Client: My target is a bacterial cysteine synthase, with this sequence: MPSWVVMSAGTGGTSATIGRYIRCQGYDTQLMVVDPQNSVFLDYWQSRDAGLRSPVGSKIEGIGRPRVEPSFIPDVVDEMLRVPDAASVATAHWLETQLGRKVGASTGTNMWGALQLAVRMREAGKTGSIVTLLCDSGERYLDTYYNAGWVQANIGDIAPWKTQIAGMLK
The starting binder is this nanobody: QVQLAESGGGLVQPGGSLRLSCSASGGFDDIYVDGWYRQAPGKQRELVASIDELIRPYTNYADSVKGRFTISRDNVEKRVYLEMNNLKPEDTAVYYCNALTVSGAYWGQGTQVTVSS

Folding the sequences together gives this model.
């Protein structure tokens, strides 16, 4: 069993299922759920306020919600991390250089969280494995996440985020 | 919205020292990463040093400055410092501070550092 599972949440159903399974089996595996900008899941996990709303939705397709979803179960989530949209897109671009194919921005969100955990474990001298999800093919996003003009206009400057990823891997 | 201001640049002889300071004001977002970049004439902007607050202070340095430069952060005063020692002519550049936040990447206006014999 891995030390960590890192994933994001759309409805929250998958994280609820995985988190319940880990606890039912008594595994030591920890569950991190990463949450994008304009999603209320992290805020709900912290406050337990089911009335939370965001005036806009997530720019990272398939994850995050502007309102609390009943399927999302905060009690089975060990840790959460807010991930800026620019970090998600930068990490998806980095993953392309590693995998040889494009991935969706939500995979970038997941992998940003996994990289943060990897740095934490390295600095603590701990060993173990981190499992995350490879979500969509990036071929659907040639005009958006993989289009420089669209990224600049809708996400912002991702270059310094790519620089941080390179630094983490040293 | 975060606003950044650099200070501490100037003219110094080779082997000398300078301390750059960056102050942050405004904005409601916490800063994830503070950085110092530099750009010499005709060259691309490059990372000099960064400090990450996500886990514990985690610093990263360009190979060309390791052992000579030190980045540090004062969280109470919201200031980031770059101590530059044993300066060389190739360190001549405009130095920019940078903050990475949830809402975006922010940059200062830059401060000139000139190392000349």
């Amino acid at each position: 069993m891995p030390s960590w599972v890192v994933m994001s949440a759309g409805t929250g159903g998958t994280s609820a299922t995985i988190g319940r399974y880990i606890r039912c089996q008594g595994y030591d595996t920890q569950l991190m759920v990463v949450d994008p900008q304009n999603s209320v899941f992290l805020d709900y996990w912290q406050s337990r306020d089911a009335g939370l709303r965001s005036p806009v939705g997530s720019k990272i397709e398939g994850i995050g919600r502007p309102r609390v979803e009943p399927s999302f179960i905060p009690d089975v989530v060990d840790e959460m991390l807010r991930v800026p949209d620019a970090a998600s897109v930068a990490t998806a671009h980095w993953l392309e250089t590693q995998l040889g194919r494009k991935v969706g921005a939500s995979t970038g969100t997941n992998m940003w969280g996994a990289l943060q955990l990897a740095v934490r474990m390295r600095e603590a001298g701990k060993t173990g494995s981190i499992v995350t999800l490879l979500c969509d093919s990036g071929e659907r996003y040639l005009d958006t996440y993989y289009n420089a003009g669209w990224v600049q206009a809708n996400i912002g400057d991702i270059a310094p985020w790519k620089t941080q990823i390179a630094g983490m891997l040293k | 919205q975060v606003q950044l201001a650099e200070s501490g640049g100037g003219l110094v002889q080779p082997g000398g020292s300078l301390r750059l300071s960056c102050s942050a004001s405004g904005g409601f977002d916490d800063i994830y990463v503070d950085g110092w970049y530099r750009q010499a004439p005709g060259k691309q902007r490059e990372l000099v040093a960064s400090i990450d607050e996500l886990i514990r202070p985690y610093t990263n340095y360009a190979d060309s400055v390791k052992g000579r430069f030190t980045i540090s952060r004062d969280n109470v005063e919201k200031r980031v410092y770059l101590e530059m020692n044993n300066l060389k002519p190739e360190d001549t550049a405009v130095y920019y501070c940078n903050a990475l936040t949830v809402s975006g990447a922010y940059w200062g206006q830059g401060t000139q550092v000139t190392v000349s014999s």
Where does it sit?

Consultant: Every structure and outcome here is computed, with no experiment behind it. Numbering runs sequentially along each chain, without an antibody scheme. The nanobody lies against target helices bearing Q116 to E123 and P160 to M168, and reaches the strand at R82 and loop residues Q37 and P84.

Client: What does D52->N in CDR2 do?

Consultant: The modelled interface improves greatly, and this mutant becomes the working design. Both side chains only graze target Q116, and binder L100 loses its packing on target Q164, so the contacts don't explain the gain. Shedding a negative charge at the edge of the interface may help.

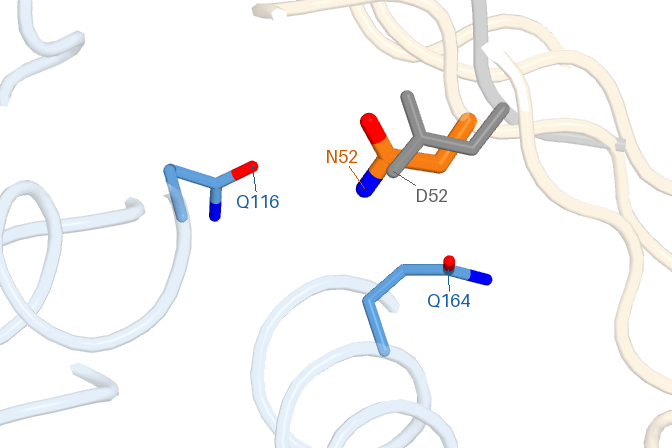
D52->N near target Q116 and Q164, with the old side chain gray, the new one orange and target residues blue. Throughout, dashed lines are the polar contacts of just the one model drawn; only those that persist from model to model count as bonds in the text.

Client: And L100->S in CDR3?

Consultant: It is a far poorer predicted binder. Leucine rests against target P160 and W161, whereas the serine mutant has no reliable placement. A small polar group presumably cannot cover those nonpolar rings.

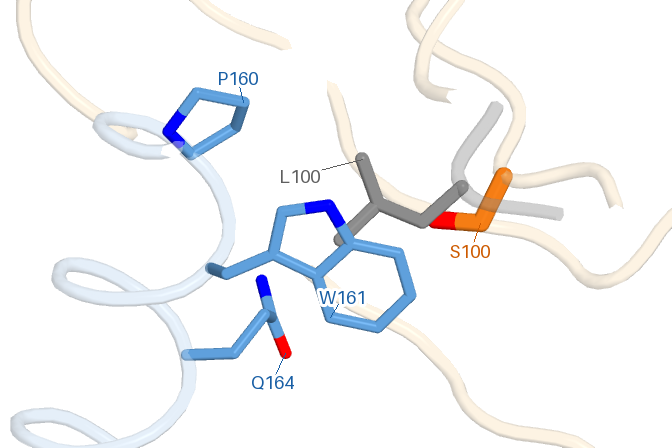
L100->S, laid onto the earlier design's pose, with target P160, W161 and Q164.

Client: What about V33->H in CDR1?

Consultant: The modelled interface deteriorates sharply. Valine packs against target Q164; histidine does too and adds a hydrogen bond to it, while binder L100 regains that residue. These extra contacts don't account for the loss, though a larger polar ring may be awkward to bury here.

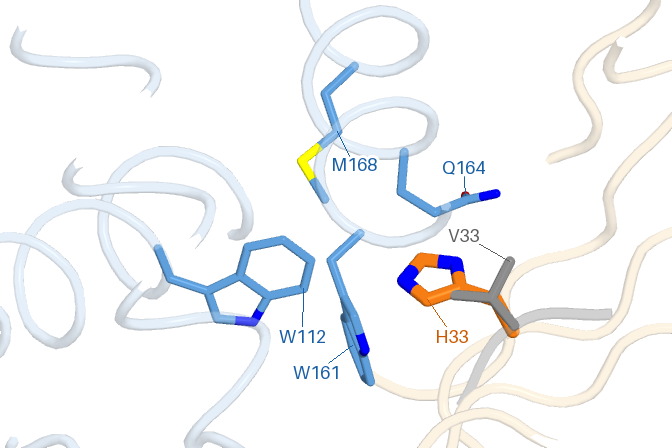
V33->H with target W112, W161, Q164 and M168.

Client: How does N98->Y, at the base of CDR3, fare?

Consultant: Predicted binding is much poorer. Asparagine only brushes target P160, and with tyrosine the complex cannot be modelled with confidence. The ring may need more room than this position offers.

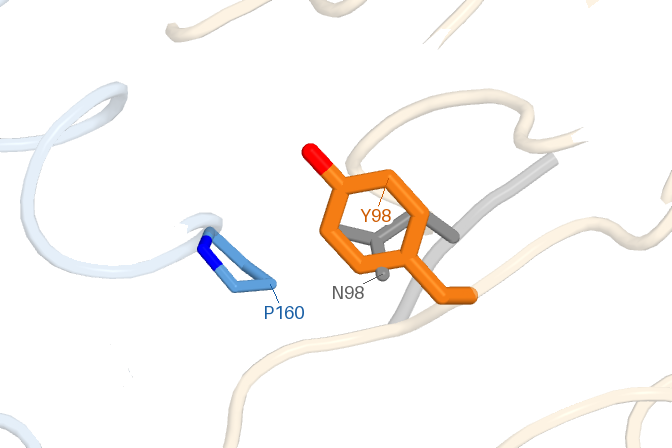
N98->Y beside target P160.

Client: Suppose the swap is L100->R.

Consultant: That gives a far poorer predicted binder, with no dependable pose to replace leucine's packing on target P160 and W161. Since both small serine and long, charged arginine fare badly, I infer that this patch needs a hydrophobic partner.

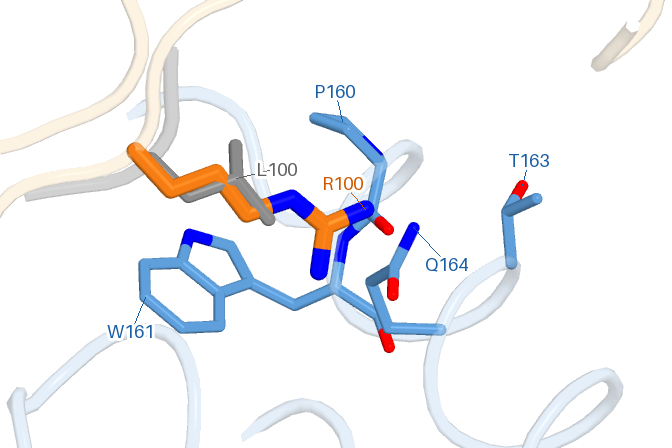
L100->R, laid onto the earlier design's pose, with target P160, W161, T163 and Q164.

Client: What happens with P57->G in CDR2?

Consultant: The modelled interface improves, so the working design now carries D52->N + P57->G. Neither residue keeps a consistent contact with the target. Replacing rigid proline with flexible glycine may let the loop settle more comfortably.

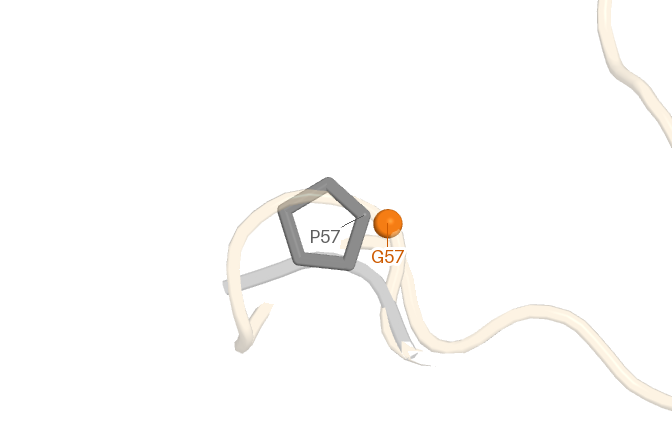
P57->G, with no target residue close enough to be drawn.

Client: And N98->Y on this background?

Consultant: It is again a much poorer predicted binder. Tyrosine gives up asparagine's light touch on target P160. Binder Y32 gains packing on target W161 but loses its packing and backbone hydrogen bond at target R82, and binder L47 leaves target T163. The bulk seems to disturb the fit well beyond its own position.

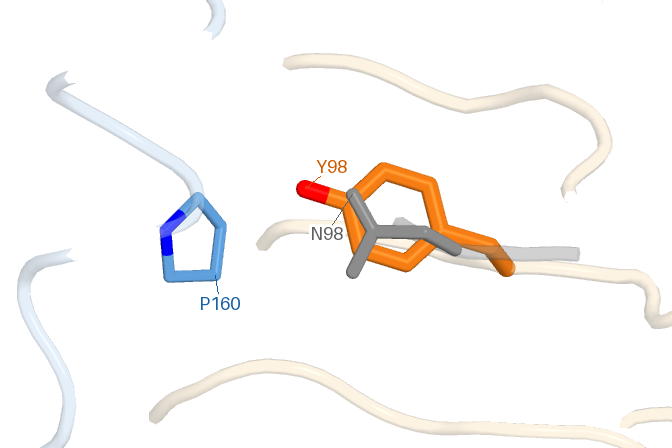
N98->Y in the glycine-bearing design, beside target P160.

Client: What does Y58->S in CDR2 give?

Consultant: The predicted interface is about as good, and the working design keeps tyrosine. That ring packs on target V119 and E123 and hydrogen-bonds to R122, while serine just hydrogen-bonds to E123. Elsewhere, binder L100 gains target Q164 and binder Y32 stops packing on target R82. The new polar link may offset losing the ring.

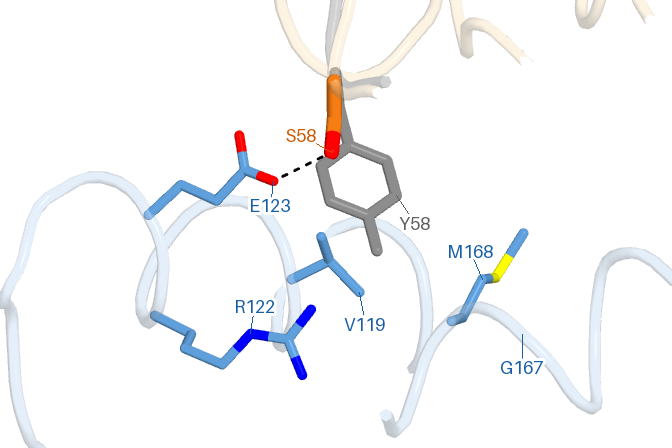
Y58->S with target V119, R122, E123, G167 and M168.

Client: How about A105->G in CDR3?

Consultant: The modelled interface deteriorates. Alanine lightly touches target D157, P160 and W161, and glycine holds none of them. Binder V102 also loses packing on target Q37, although binder L100 gains Q164. The methyl group may fill a small space or steady the loop.

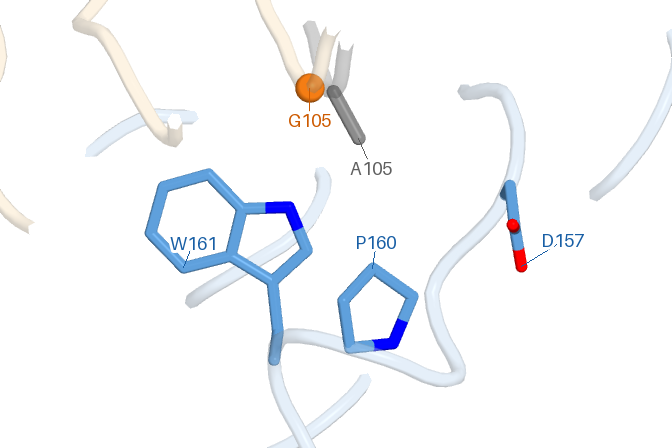
A105->G with target D157, P160 and W161.

Client: And S50->D in CDR2?

Consultant: This mutant is a poorer predicted binder. Serine hydrogen-bonds to target Q164, which aspartate hardly reaches. It probably pays for tucking a charge into the interface without a bond in return.

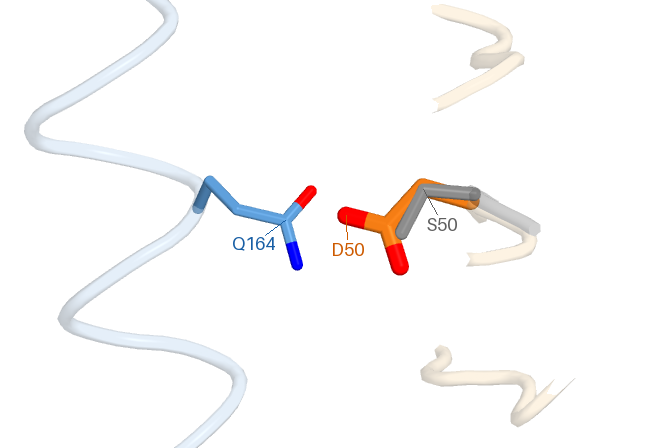
S50->D beside target Q164.

Client: What comes of S103->L in CDR3?

Consultant: Predicted binding falls off steeply. Serine skims target Q37, while leucine finds no lasting partner. Binder Y32 and L54 lose packing on target R82 and Q116 respectively, though binder L100 gains Q164. A greasy side chain with nothing to cover may shift the loop.

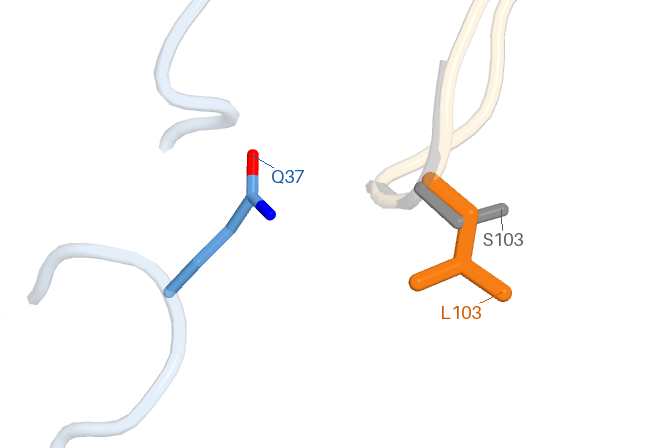
S103->L beside target Q37.

Client: What about Y58->Q?

Consultant: The modelled interface deteriorates. Glutamine only grazes target V119, R122 and E123, although binder L54 picks up target W112. It supplies neither tyrosine's packing and hydrogen bond nor serine's bond to E123, which may be why it does worse than both.

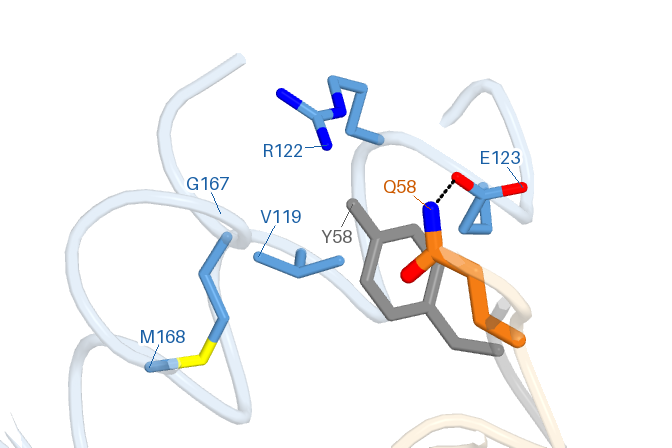
Y58->Q with target V119, R122, E123, G167 and M168.

Client: And A105->Y?

Consultant: It makes a far poorer predicted binder. Where alanine sits lightly against target D157, P160 and W161, tyrosine leaves the complex without a trustworthy pose. Taken with glycine, this suggests room for a methyl group but not a ring.

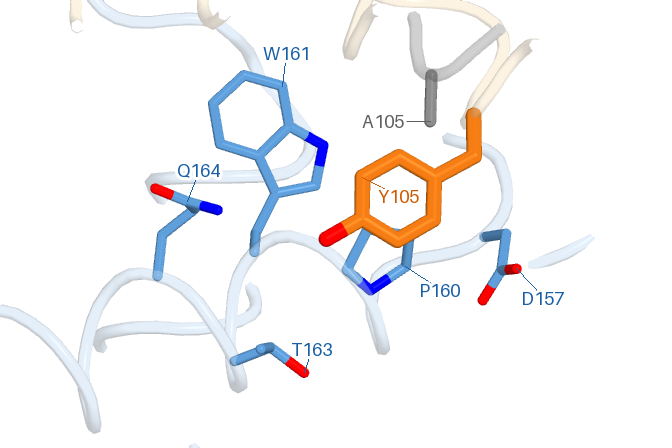
A105->Y with target D157, P160, W161, T163 and Q164.

Client: How does T101->Y in CDR3 turn out?

Consultant: The modelled interface holds level, and threonine stays. Either residue makes only glancing contact with target P84 and W161. Binder Y32 trades packing on target R82 for W112 and W161. The position seems to accept bulk without profiting from it.

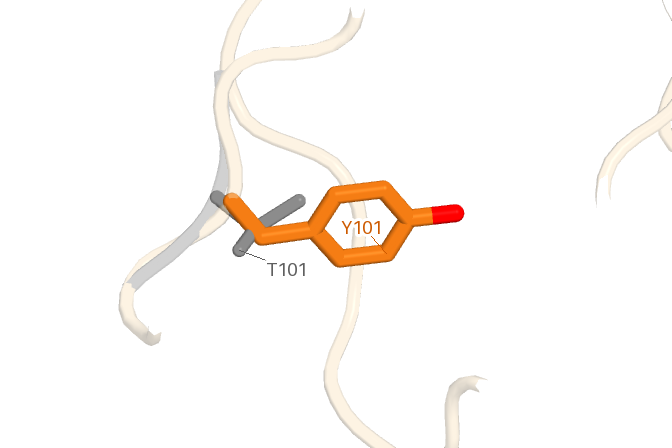
T101->Y, with no target residue close enough to be drawn.

Client: What does Y58->N do?

Consultant: Predicted binding is essentially unchanged, so the swap isn't kept. Asparagine replaces tyrosine's contacts on target V119, R122 and E123 with a hydrogen bond to E123, as serine does. Short polar side chains appear to make that bond more readily than the longer glutamine.

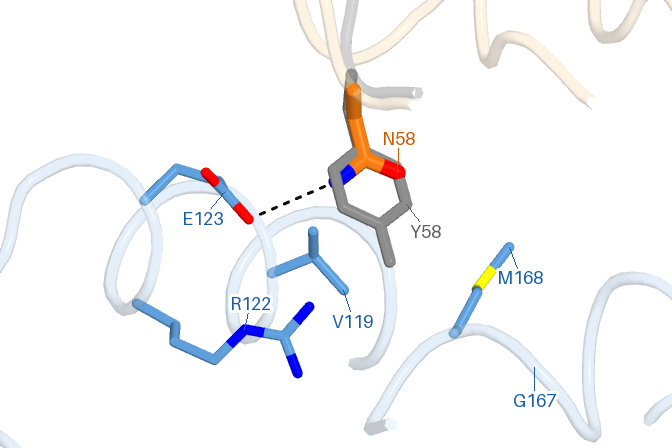
Y58->N with target V119, R122, E123, G167 and M168.

Client: And V102->L in CDR3?

Consultant: It is a better predicted binder and joins the working design. Leucine keeps valine's backbone hydrogen bond to target Q37 and its packing on Q37 and R82, and extends to P84. Binder Y32 also gains target W161, and the binder's framework Y37 hydrogen-bonds to target Q164. The extra carbon likely fills this nook more fully.

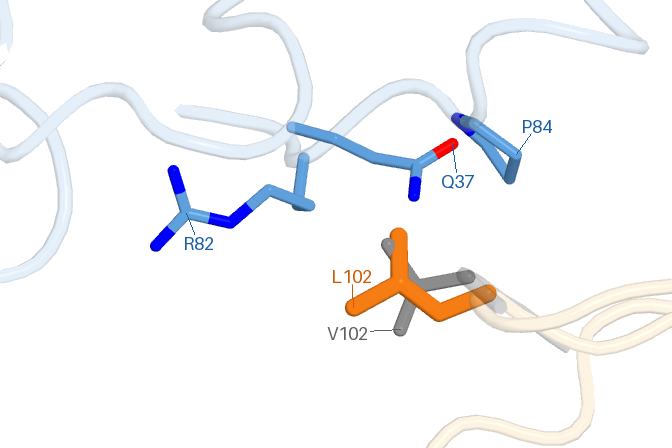
V102->L with target Q37, R82 and P84.

Client: Which design comes out best overall?

Consultant: The one with D52->N + P57->G + V102->L, a far better predicted binder than the start, with a confidently modelled interface. Its sequence is: QVQLAESGGGLVQPGGSLRLSCSASGGFDDIYVDGWYRQAPGKQRELVASINELIRGYTNYADSVKGRFTISRDNVEKRVYLEMNNLKPEDTAVYYCNALTLSGAYWGQGTQVTVSS

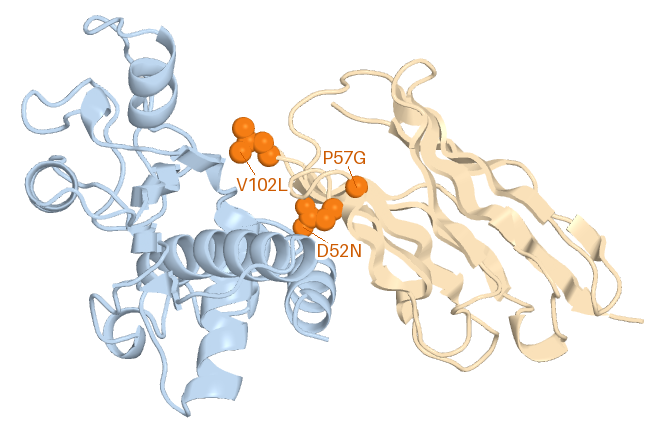
The whole final complex, target pale blue and binder pale orange, with side chains that differ from the start as orange spheres.

Client: So what does this target want from a binder?

Consultant: The predictions favor hydrophobic cover in two places: binder L100 on target P160 and W161, and binder L102 across target Q37, R82 and P84. Binder Y32 spans those patches and hydrogen-bonds to the target's R82 backbone, while binder L54 and I55 lie along the helix around target Q116, though swaps at these three are untested.

They also favor neutral polar partners for the target's glutamines: binder S50 and Y37 bond to Q164, and binder N52 bonds to Q116 in the final model. Binder position 58 takes tyrosine, or a short side chain that bonds to target E123, and glycine suits 57 better than proline.

In the binder, the predictions argue against aspartate at 50 or 52, serine or arginine at 100, glutamine at 58 and glycine at 105. They also disfavor the bulkier replacements for V33, N98, S103 and A105, where the original compact side chains appear to fit best.